# Designing a nanobody against a rhodanese domain-containing protein

Target, a rhodanese domain-containing protein from Gammaproteobacteria: MSLRTLPEIVAETKAGLHCLTPEAAREMLADEPNALVIDVREPGEVGEKRATGTINLPRGILEMKIPEYTTDPDTPIFLHCATGGRAALAAEALERMGFTRVSVIDCSCDEVMQALGAA

Starting nanobody, numbered sequentially along the chain: QVQLVESGGGLVQAGGSLRLACIASGRTSSIYIVAWFRQAPGKEREFVAAIFLIGGDTYYGESVKGRFTISRDNAKNTVYLQMNRLKPEDTAVYFCAAARGPAGFFDRERAYDFWGQGTQVTVSS

The two are predicted to dock like this:
Amino acid sequence: MSLRTLPEIVAETKAGLHCLTPEAAREMLADEPNALVIDVREPGEVGEKRATGTINLPRGILEMKIPEYTTDPDTPIFLHCATGGRAALAAEALERMGFTRVSVIDCSCDEVMQALGAA
Amino acid sequence: QVQLVESGGGLVQAGGSLRLACIASGRTSSIYIVAWFRQAPGKEREFVAAIFLIGGDTYYGESVKGRFTISRDNAKNTVYLQMNRLKPEDTAVYFCAAARGPAGFFDRERAYDFWGQGTQVTVSS
Repeated sequence: MSLRTLPEIVAETKAGLHCLTPEAAREMLADEPNALVIDVREPGEVGEKRATGTINLPRGILEMKIPEYTTDPDTPIFLHCATGGRAALAAEALERMGFTRVSVIDCSCDEVMQALGAA
Repeated sequence: QVQLVESGGGLVQAGGSLRLACIASGRTSSIYIVAWFRQAPGKEREFVAAIFLIGGDTYYGESVKGRFTISRDNAKNTVYLQMNRLKPEDTAVYFCAAARGPAGFFDRERAYDFWGQGTQVTVSS
């Protein structure tokens, strides 16, 4: 038996998730003013360049921190990271917690910033 | 229904400090986030600071980061904005805003359901 590769796991995980292009996410967010948009990268990656008005909850602490922002399982949640992999794993974890409206923005951080508007 | 009332505005010299208060009344238990925005004459309303009420996490606009502090006193249903090292560029009407859900785009006006009438802050040189 051999270890499964990260790309294999991410692809399998994404197949069970609601994955969106940045443009599709922008259209959905226009009607969802109370949605959370979460960057799951590490703080050092985020620096001063992030989508304006969104929060950074690193993948490794996401489950511990998310209750500080919402306790409603129907909260719309949009996750992004550098390339979509960590966001997919994060979405799987949030669905296991019982969140019902989780989406992954499956693109680079630069594409997220362009589609959602950097400050 | 939630009502927000701002107080604490006024005239201050550059380098000085002011503390604004946003007092909430009505069905305040439904509020997830409170924010301050400001609007200078002839300009669009600008995000200043926000606080998420469940966990207490805070966020700031770039122009005020390190100088302004948002905080809350849940016992008094009040959110404060401590403004230090004030500059003439901080002159504006300051508005308190609140939302019934987590505002994922907390720096956008449309994320907020309730607004106060505003309080004038004038920073003289």

All structures and outcomes here are computed predictions, untested in the laboratory.

## Round 1

Q: In the binder's CDR2, Phe52 rests against target Ile55 and Tyr69, while Asp57 salt-bridges to target Lys65 and hydrogen-bonds to Tyr69. What do Phe52→Leu and Asp57→Gly do?

A: The modelled interaction gets much weaker, with no reliable placement of the binder. Losing the ring, the charge pair or both could be responsible.

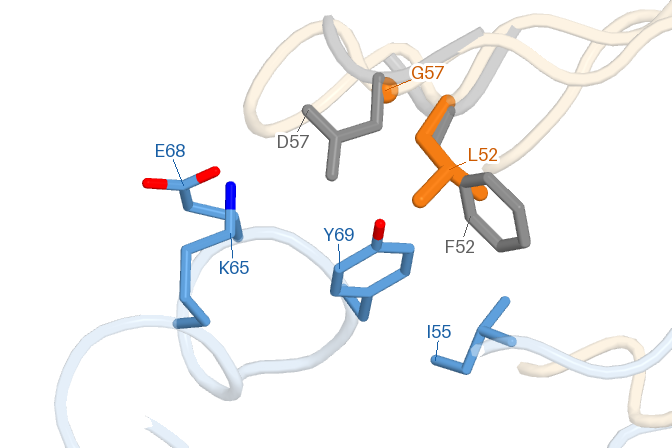
Phe52→Leu and Asp57→Gly overlaid on the earlier pose near target Ile55, Lys65 and Tyr69, with old side chains gray, new ones orange and target residues blue. The close-ups each come from a single predicted structure, whose polar contacts are dashed; only those that persist from model to model count as bonds in the text.

## Round 2

Q: In CDR3, Phe106 lies along target Gly53, Thr54 and Ile55, pairing backbones with Gly53; Ala111 grazes target Pro33 and Asn34. How do Phe106→Thr and Ala111→Pro fare?

A: They underperform badly in silico, leaving the pose uncertain. Threonine probably covers too little surface, though proline could also distort the loop.

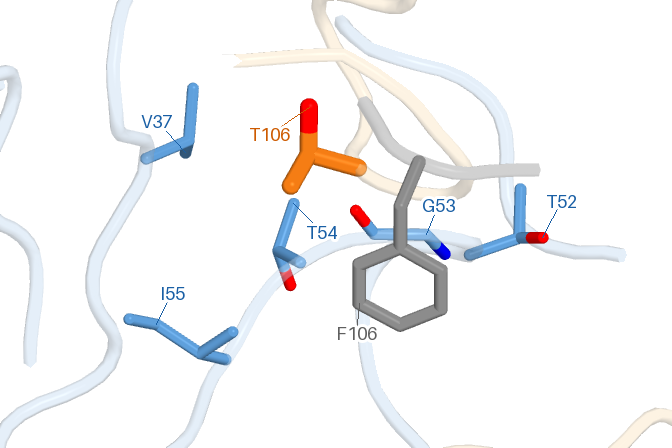
Phe106→Thr overlaid on the earlier pose, beside target Gly53, Thr54 and Ile55.

## Round 3

Q: CDR3's Gly104 makes a backbone hydrogen bond with target Ala35, and Phe106 covers target Gly53 to Ile55. What follows Gly104→Ser and Phe106→Gln?

A: Predicted binding is far worse, and no dependable pose emerges. Polar glutamine may suit this patch poorly, or serine may crowd the backbone pairing.

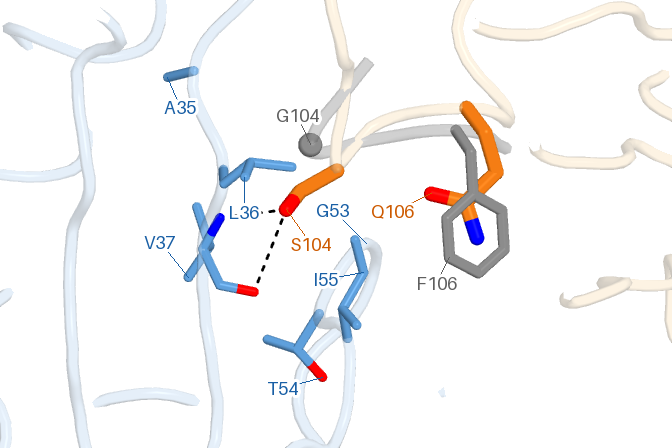
Gly104→Ser and Phe106→Gln near target Ala35, Gly53, Thr54 and Ile55.

## Round 4

Q: What about Phe52→Tyr alone, on the CDR2 ring touching target Ile55 and Tyr69?

A: The modelled interaction gets stronger, making this the best design so far. Tyrosine preserves the aromatic packing against both residues. No new contact explains the gain.

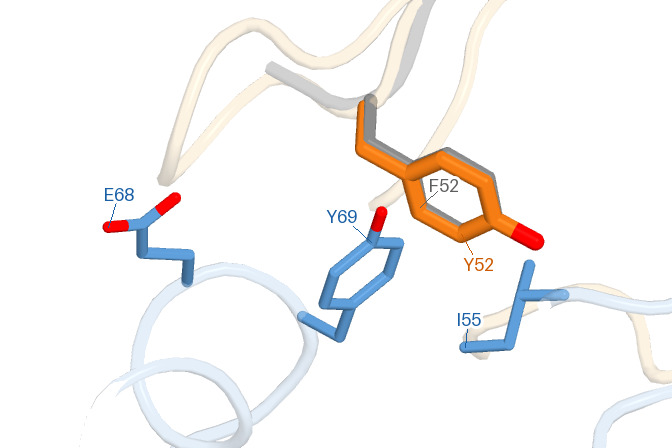
Phe52→Tyr beside target Ile55, Glu68 and Tyr69.

## Round 5

Q: CDR1's Tyr32 leans on target Thr70, and CDR3's Asp107 hydrogen-bonds to target Thr52 and the Gly53 backbone. What comes of Tyr32→Lys with Asp107→Asn?

A: The variant is predicted to bind worse. Lys32 only brushes target Tyr69, Asn107 keeps the Thr52 bond but loses the Gly53 bond, and binder Gly55 loses its backbone bond to target Glu68. Any of these losses could contribute.

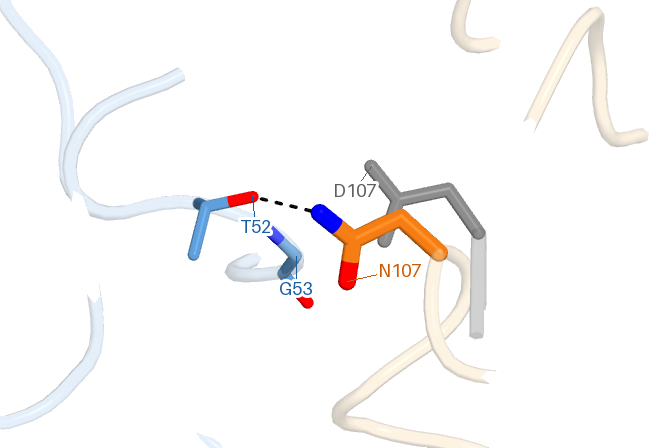
Asp107→Asn beside target Thr52 and Gly53.

## Round 6

Q: CDR2's Gly55 pairs backbones with target Glu68, and CDR3's Gly101 skims target Asn34. How does the design respond to Gly55→Asp and Gly101→Tyr?

A: It falls far behind in silico, without a trustworthy pose. Aspartate might repel Glu68, or tyrosine might not fit the loop.

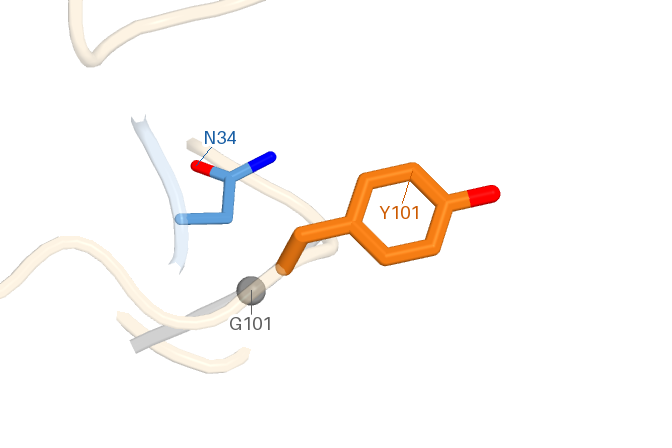
Gly101→Tyr overlaid on the earlier pose, near target Asn34.

## Round 7

Q: With binder Tyr32 against target Thr70 and binder Gly101 just reaching target Asn34, what do Tyr32→Trp and Gly101→Asn bring?

A: A much weaker modelled interaction, with no settled pose. Both replacements of Gly101 have fared poorly, suggesting a need for compactness or flexibility, but neither was tried alone.

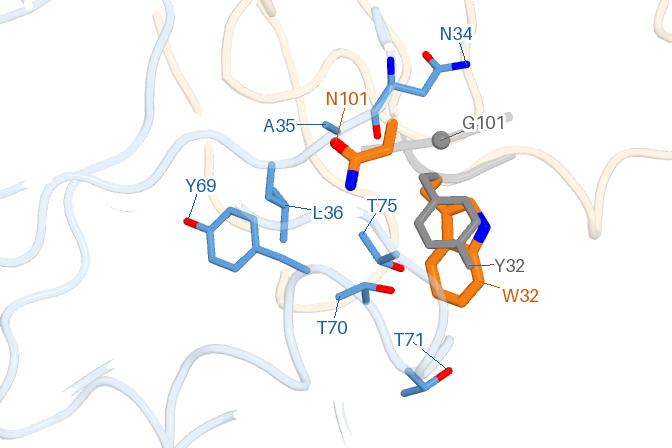
Tyr32→Trp and Gly101→Asn overlaid on the earlier pose, near target Asn34 and Thr70.

## Round 8

Q: What does Tyr32→Lys do by itself, replacing the binder ring that meets target Thr70?

A: It underperforms in silico. Lysine again makes only glancing contact with target Tyr69, and the bond from binder Gly55 to target Glu68 again disappears. In this setting, the ring may help position neighbouring CDR2.

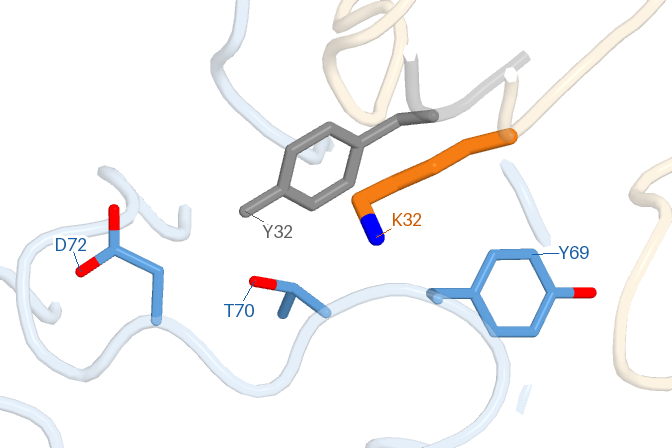
Tyr32→Lys near target Tyr69, Thr70 and Asp72.

## Round 9

Q: CDR3's Ala111 sits at the fringe of target Pro33 and Asn34. What is the effect of Ala111→Asn?

A: Predicted binding is about the same, and the edit is not kept. Asparagine only grazes Pro33, apparently adding little.

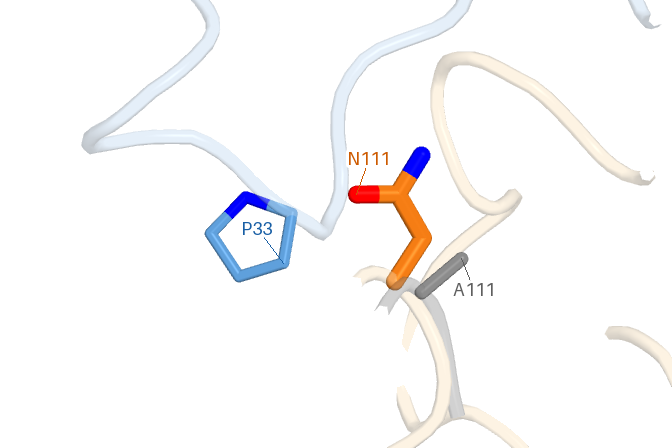
Ala111→Asn near target Pro33.

## Round 10

Q: CDR3's Arg108 hydrogen-bonds to the backbone at target Thr52 and Leu116. What happens with Arg108→Tyr?

A: The design is predicted to bind far worse, and its placement becomes uncertain. Arginine's long, flexible side chain can donate hydrogen bonds to separate backbone carbonyls, which a rigid tyrosine probably cannot match.

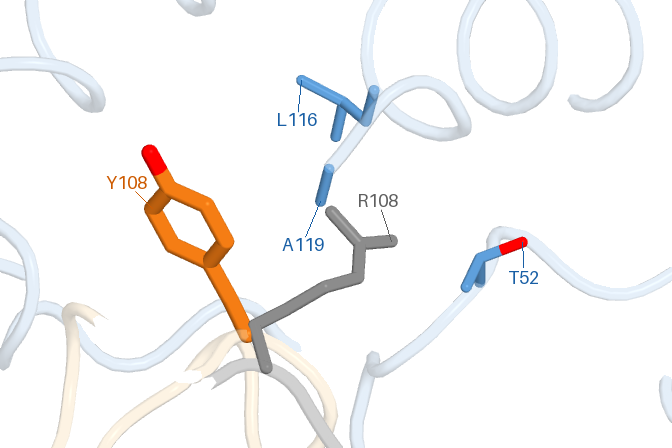
Arg108→Tyr near target Thr52, Leu116 and Ala119.

## Round 11

Q: Binder Gly55 bonds to the backbone of target Glu68, while CDR3's Phe105 nestles among target Leu29, Val37, Thr54 and Leu116. Where do Gly55→Ala and Phe105→Leu lead?

A: The pair outperforms the best design so far in silico and is carried forward. Ala55 trades its backbone bond for packing on target Tyr69, which binder Tyr32 now also meets, and binder Asp57 is no longer close to the like charge of Glu68. Leu105 contacts target Val37 and Gly53. Improved nonpolar fit or reduced repulsion could explain the gain, but neither edit is isolated.

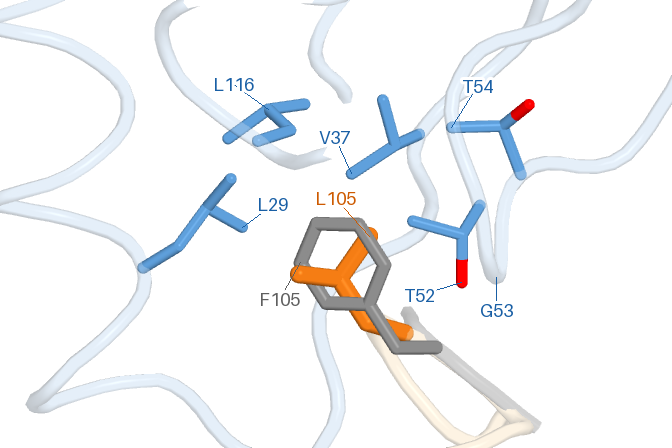
Phe105→Leu among target Leu29, Val37, Gly53, Thr54 and Leu116.

## Round 12

Q: In CDR1, Tyr32 now rests on target Tyr69, and Ile33 has no consistent target contact. How do Tyr32→Lys and Ile33→Val turn out?

A: The modelled interaction gets stronger, and both edits stay. Lys32 only brushes Tyr69 and Val33 makes no lasting contact, so the contacts do not explain the gain. Lysine may cost less now because the position 55 backbone bond it previously disrupted is already gone, or valine may compensate.

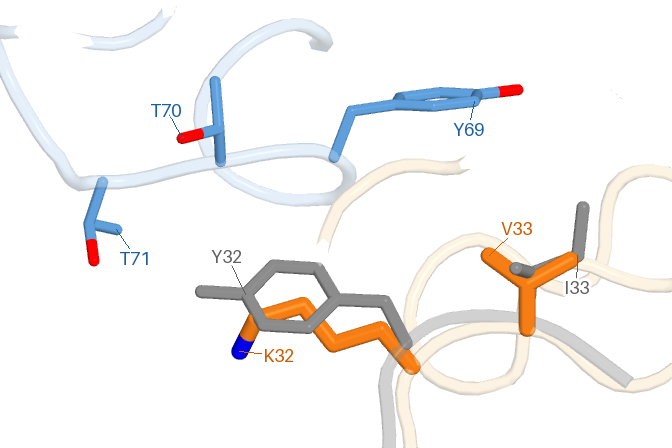
Tyr32→Lys and Ile33→Val near target Tyr69, Thr70 and Thr71.

## Round 13

Q: In CDR3, Asp107 bonds to target Thr52 and Gly53, and Arg110 lightly touches target Leu29, Ala30 and Pro33. What results from Asp107→Ser and Arg110→Lys?

A: Predicted binding gets worse. Ser107 keeps the Gly53 bond but loses Thr52, and binder Arg108 lets go of target Leu116. Lys110 retains the same faint contacts, so the shorter, uncharged serine seems the likelier cause.

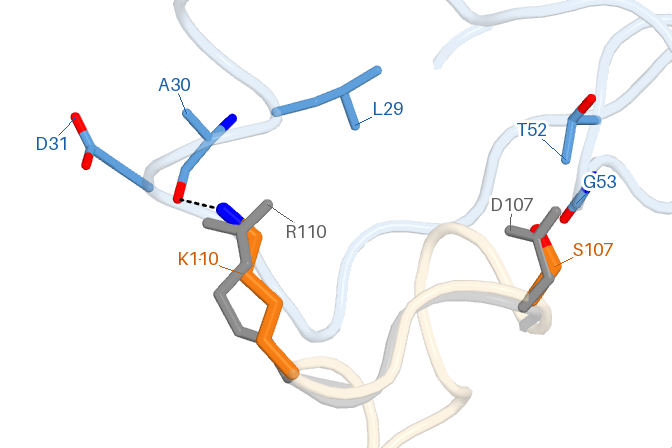
Asp107→Ser and Arg110→Lys near target Leu29, Ala30, Thr52 and Gly53.

## Round 14

Q: Binder Ala111 now just skims target Pro33. What does Ala111→Asn do in this background?

A: This time it outperforms in silico, giving a new best design so far. Asn111 packs against Pro33, and binder Ala103 gains a backbone hydrogen bond to that residue. The edits adopted since round 9 may have positioned CDR3 to use the larger side chain.

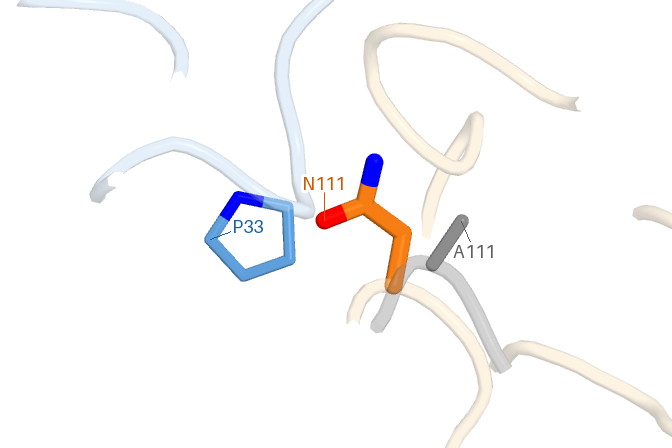
Ala111→Asn beside target Pro33.

## Round 15

Q: CDR2's Ile54 lies against target Glu68. How does Ile54→Arg compare?

A: The modelled interaction is essentially unchanged, so isoleucine stays. Arginine also packs on Glu68 but forms no salt bridge, suggesting that a nearby opposite charge is not enough.

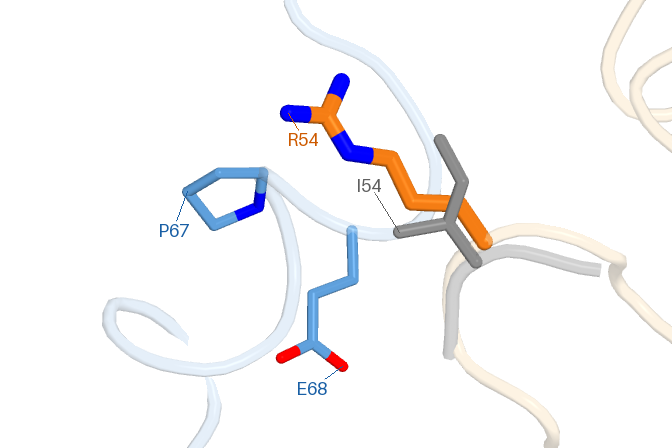
Ile54→Arg beside target Pro67 and Glu68.

## Round 16

Q: Binder Leu105 now sits among target Leu29, Val37, Gly53 and Leu116, and binder Asp107 bonds to target Thr52 and Gly53. What do Leu105→His and Asp107→Glu change?

A: The variant is predicted to bind far worse. His105 retains only Leu29, while Glu107 gains a salt bridge to target Arg50 but loses aspartate's hydrogen bonds. Binder Phe106, Arg108 and Glu62 also lose links to target Gly53, Leu116 and Ala119, respectively. A polar ring in a greasy pocket, a longer acid or both probably displace CDR3.

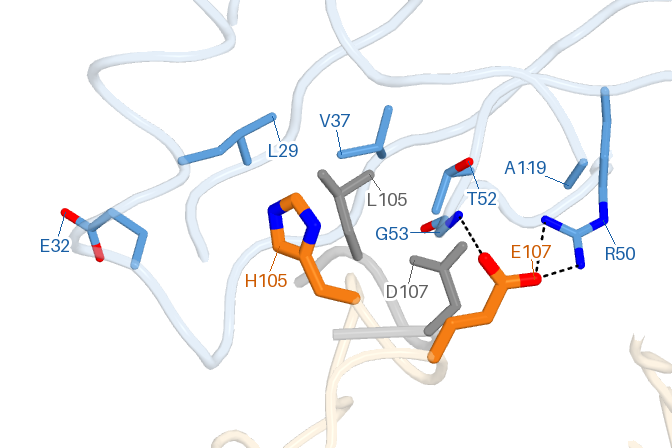
Leu105→His and Asp107→Glu near target Leu29, Val37, Arg50, Thr52 and Gly53.

## What the predictions favor

The overall best design comes from round 14 and is predicted to bind far better than the start, with a confidently modelled interface. It carries Tyr32→Lys, Ile33→Val, Phe52→Tyr, Gly55→Ala, Phe105→Leu and Ala111→Asn.

Final sequence: QVQLVESGGGLVQAGGSLRLACIASGRTSSIKVVAWFRQAPGKEREFVAAIYLIAGDTYYGESVKGRFTISRDNAKNTVYLQMNRLKPEDTAVYFCAAARGPAGLFDRERNYDFWGQGTQVTVSS

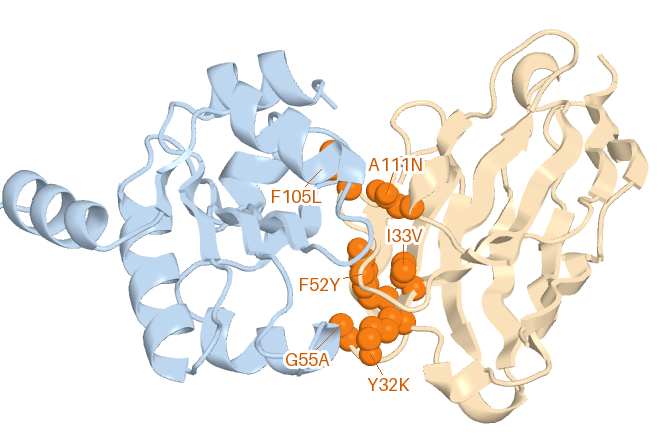
The final complex, with the target pale blue, the binder pale orange and changed side chains as orange spheres.

In CDR2, the predictions favor tyrosine at 52 against target Ile55 and Tyr69, with a small Ala55 and Tyr59 also meeting Tyr69. Binder Asp57 supplies the negative charge for target Lys65.

In CDR3, they favor a hydrophobic residue at 105 for the pocket around target Val37 and Leu116, and phenylalanine at 106 along target Gly53 to Ile55. Binder Asp107 and Arg108 provide hydrogen bonds to target Thr52, Gly53 and Leu116. Binder Ala103 and Gly104 pair backbones with the target loop from Pro33 to Ala35, while Asn111 rests on Pro33.

The models argue against tyrosine at binder position 108. Less certainly, because these edits came in pairs, they discourage polar residues at 105 or 106, replacing Asp57 or Asp107, enlarging Gly101 or Gly104, and an acid at 55. Choices at 32 and 111 depend on the surrounding design.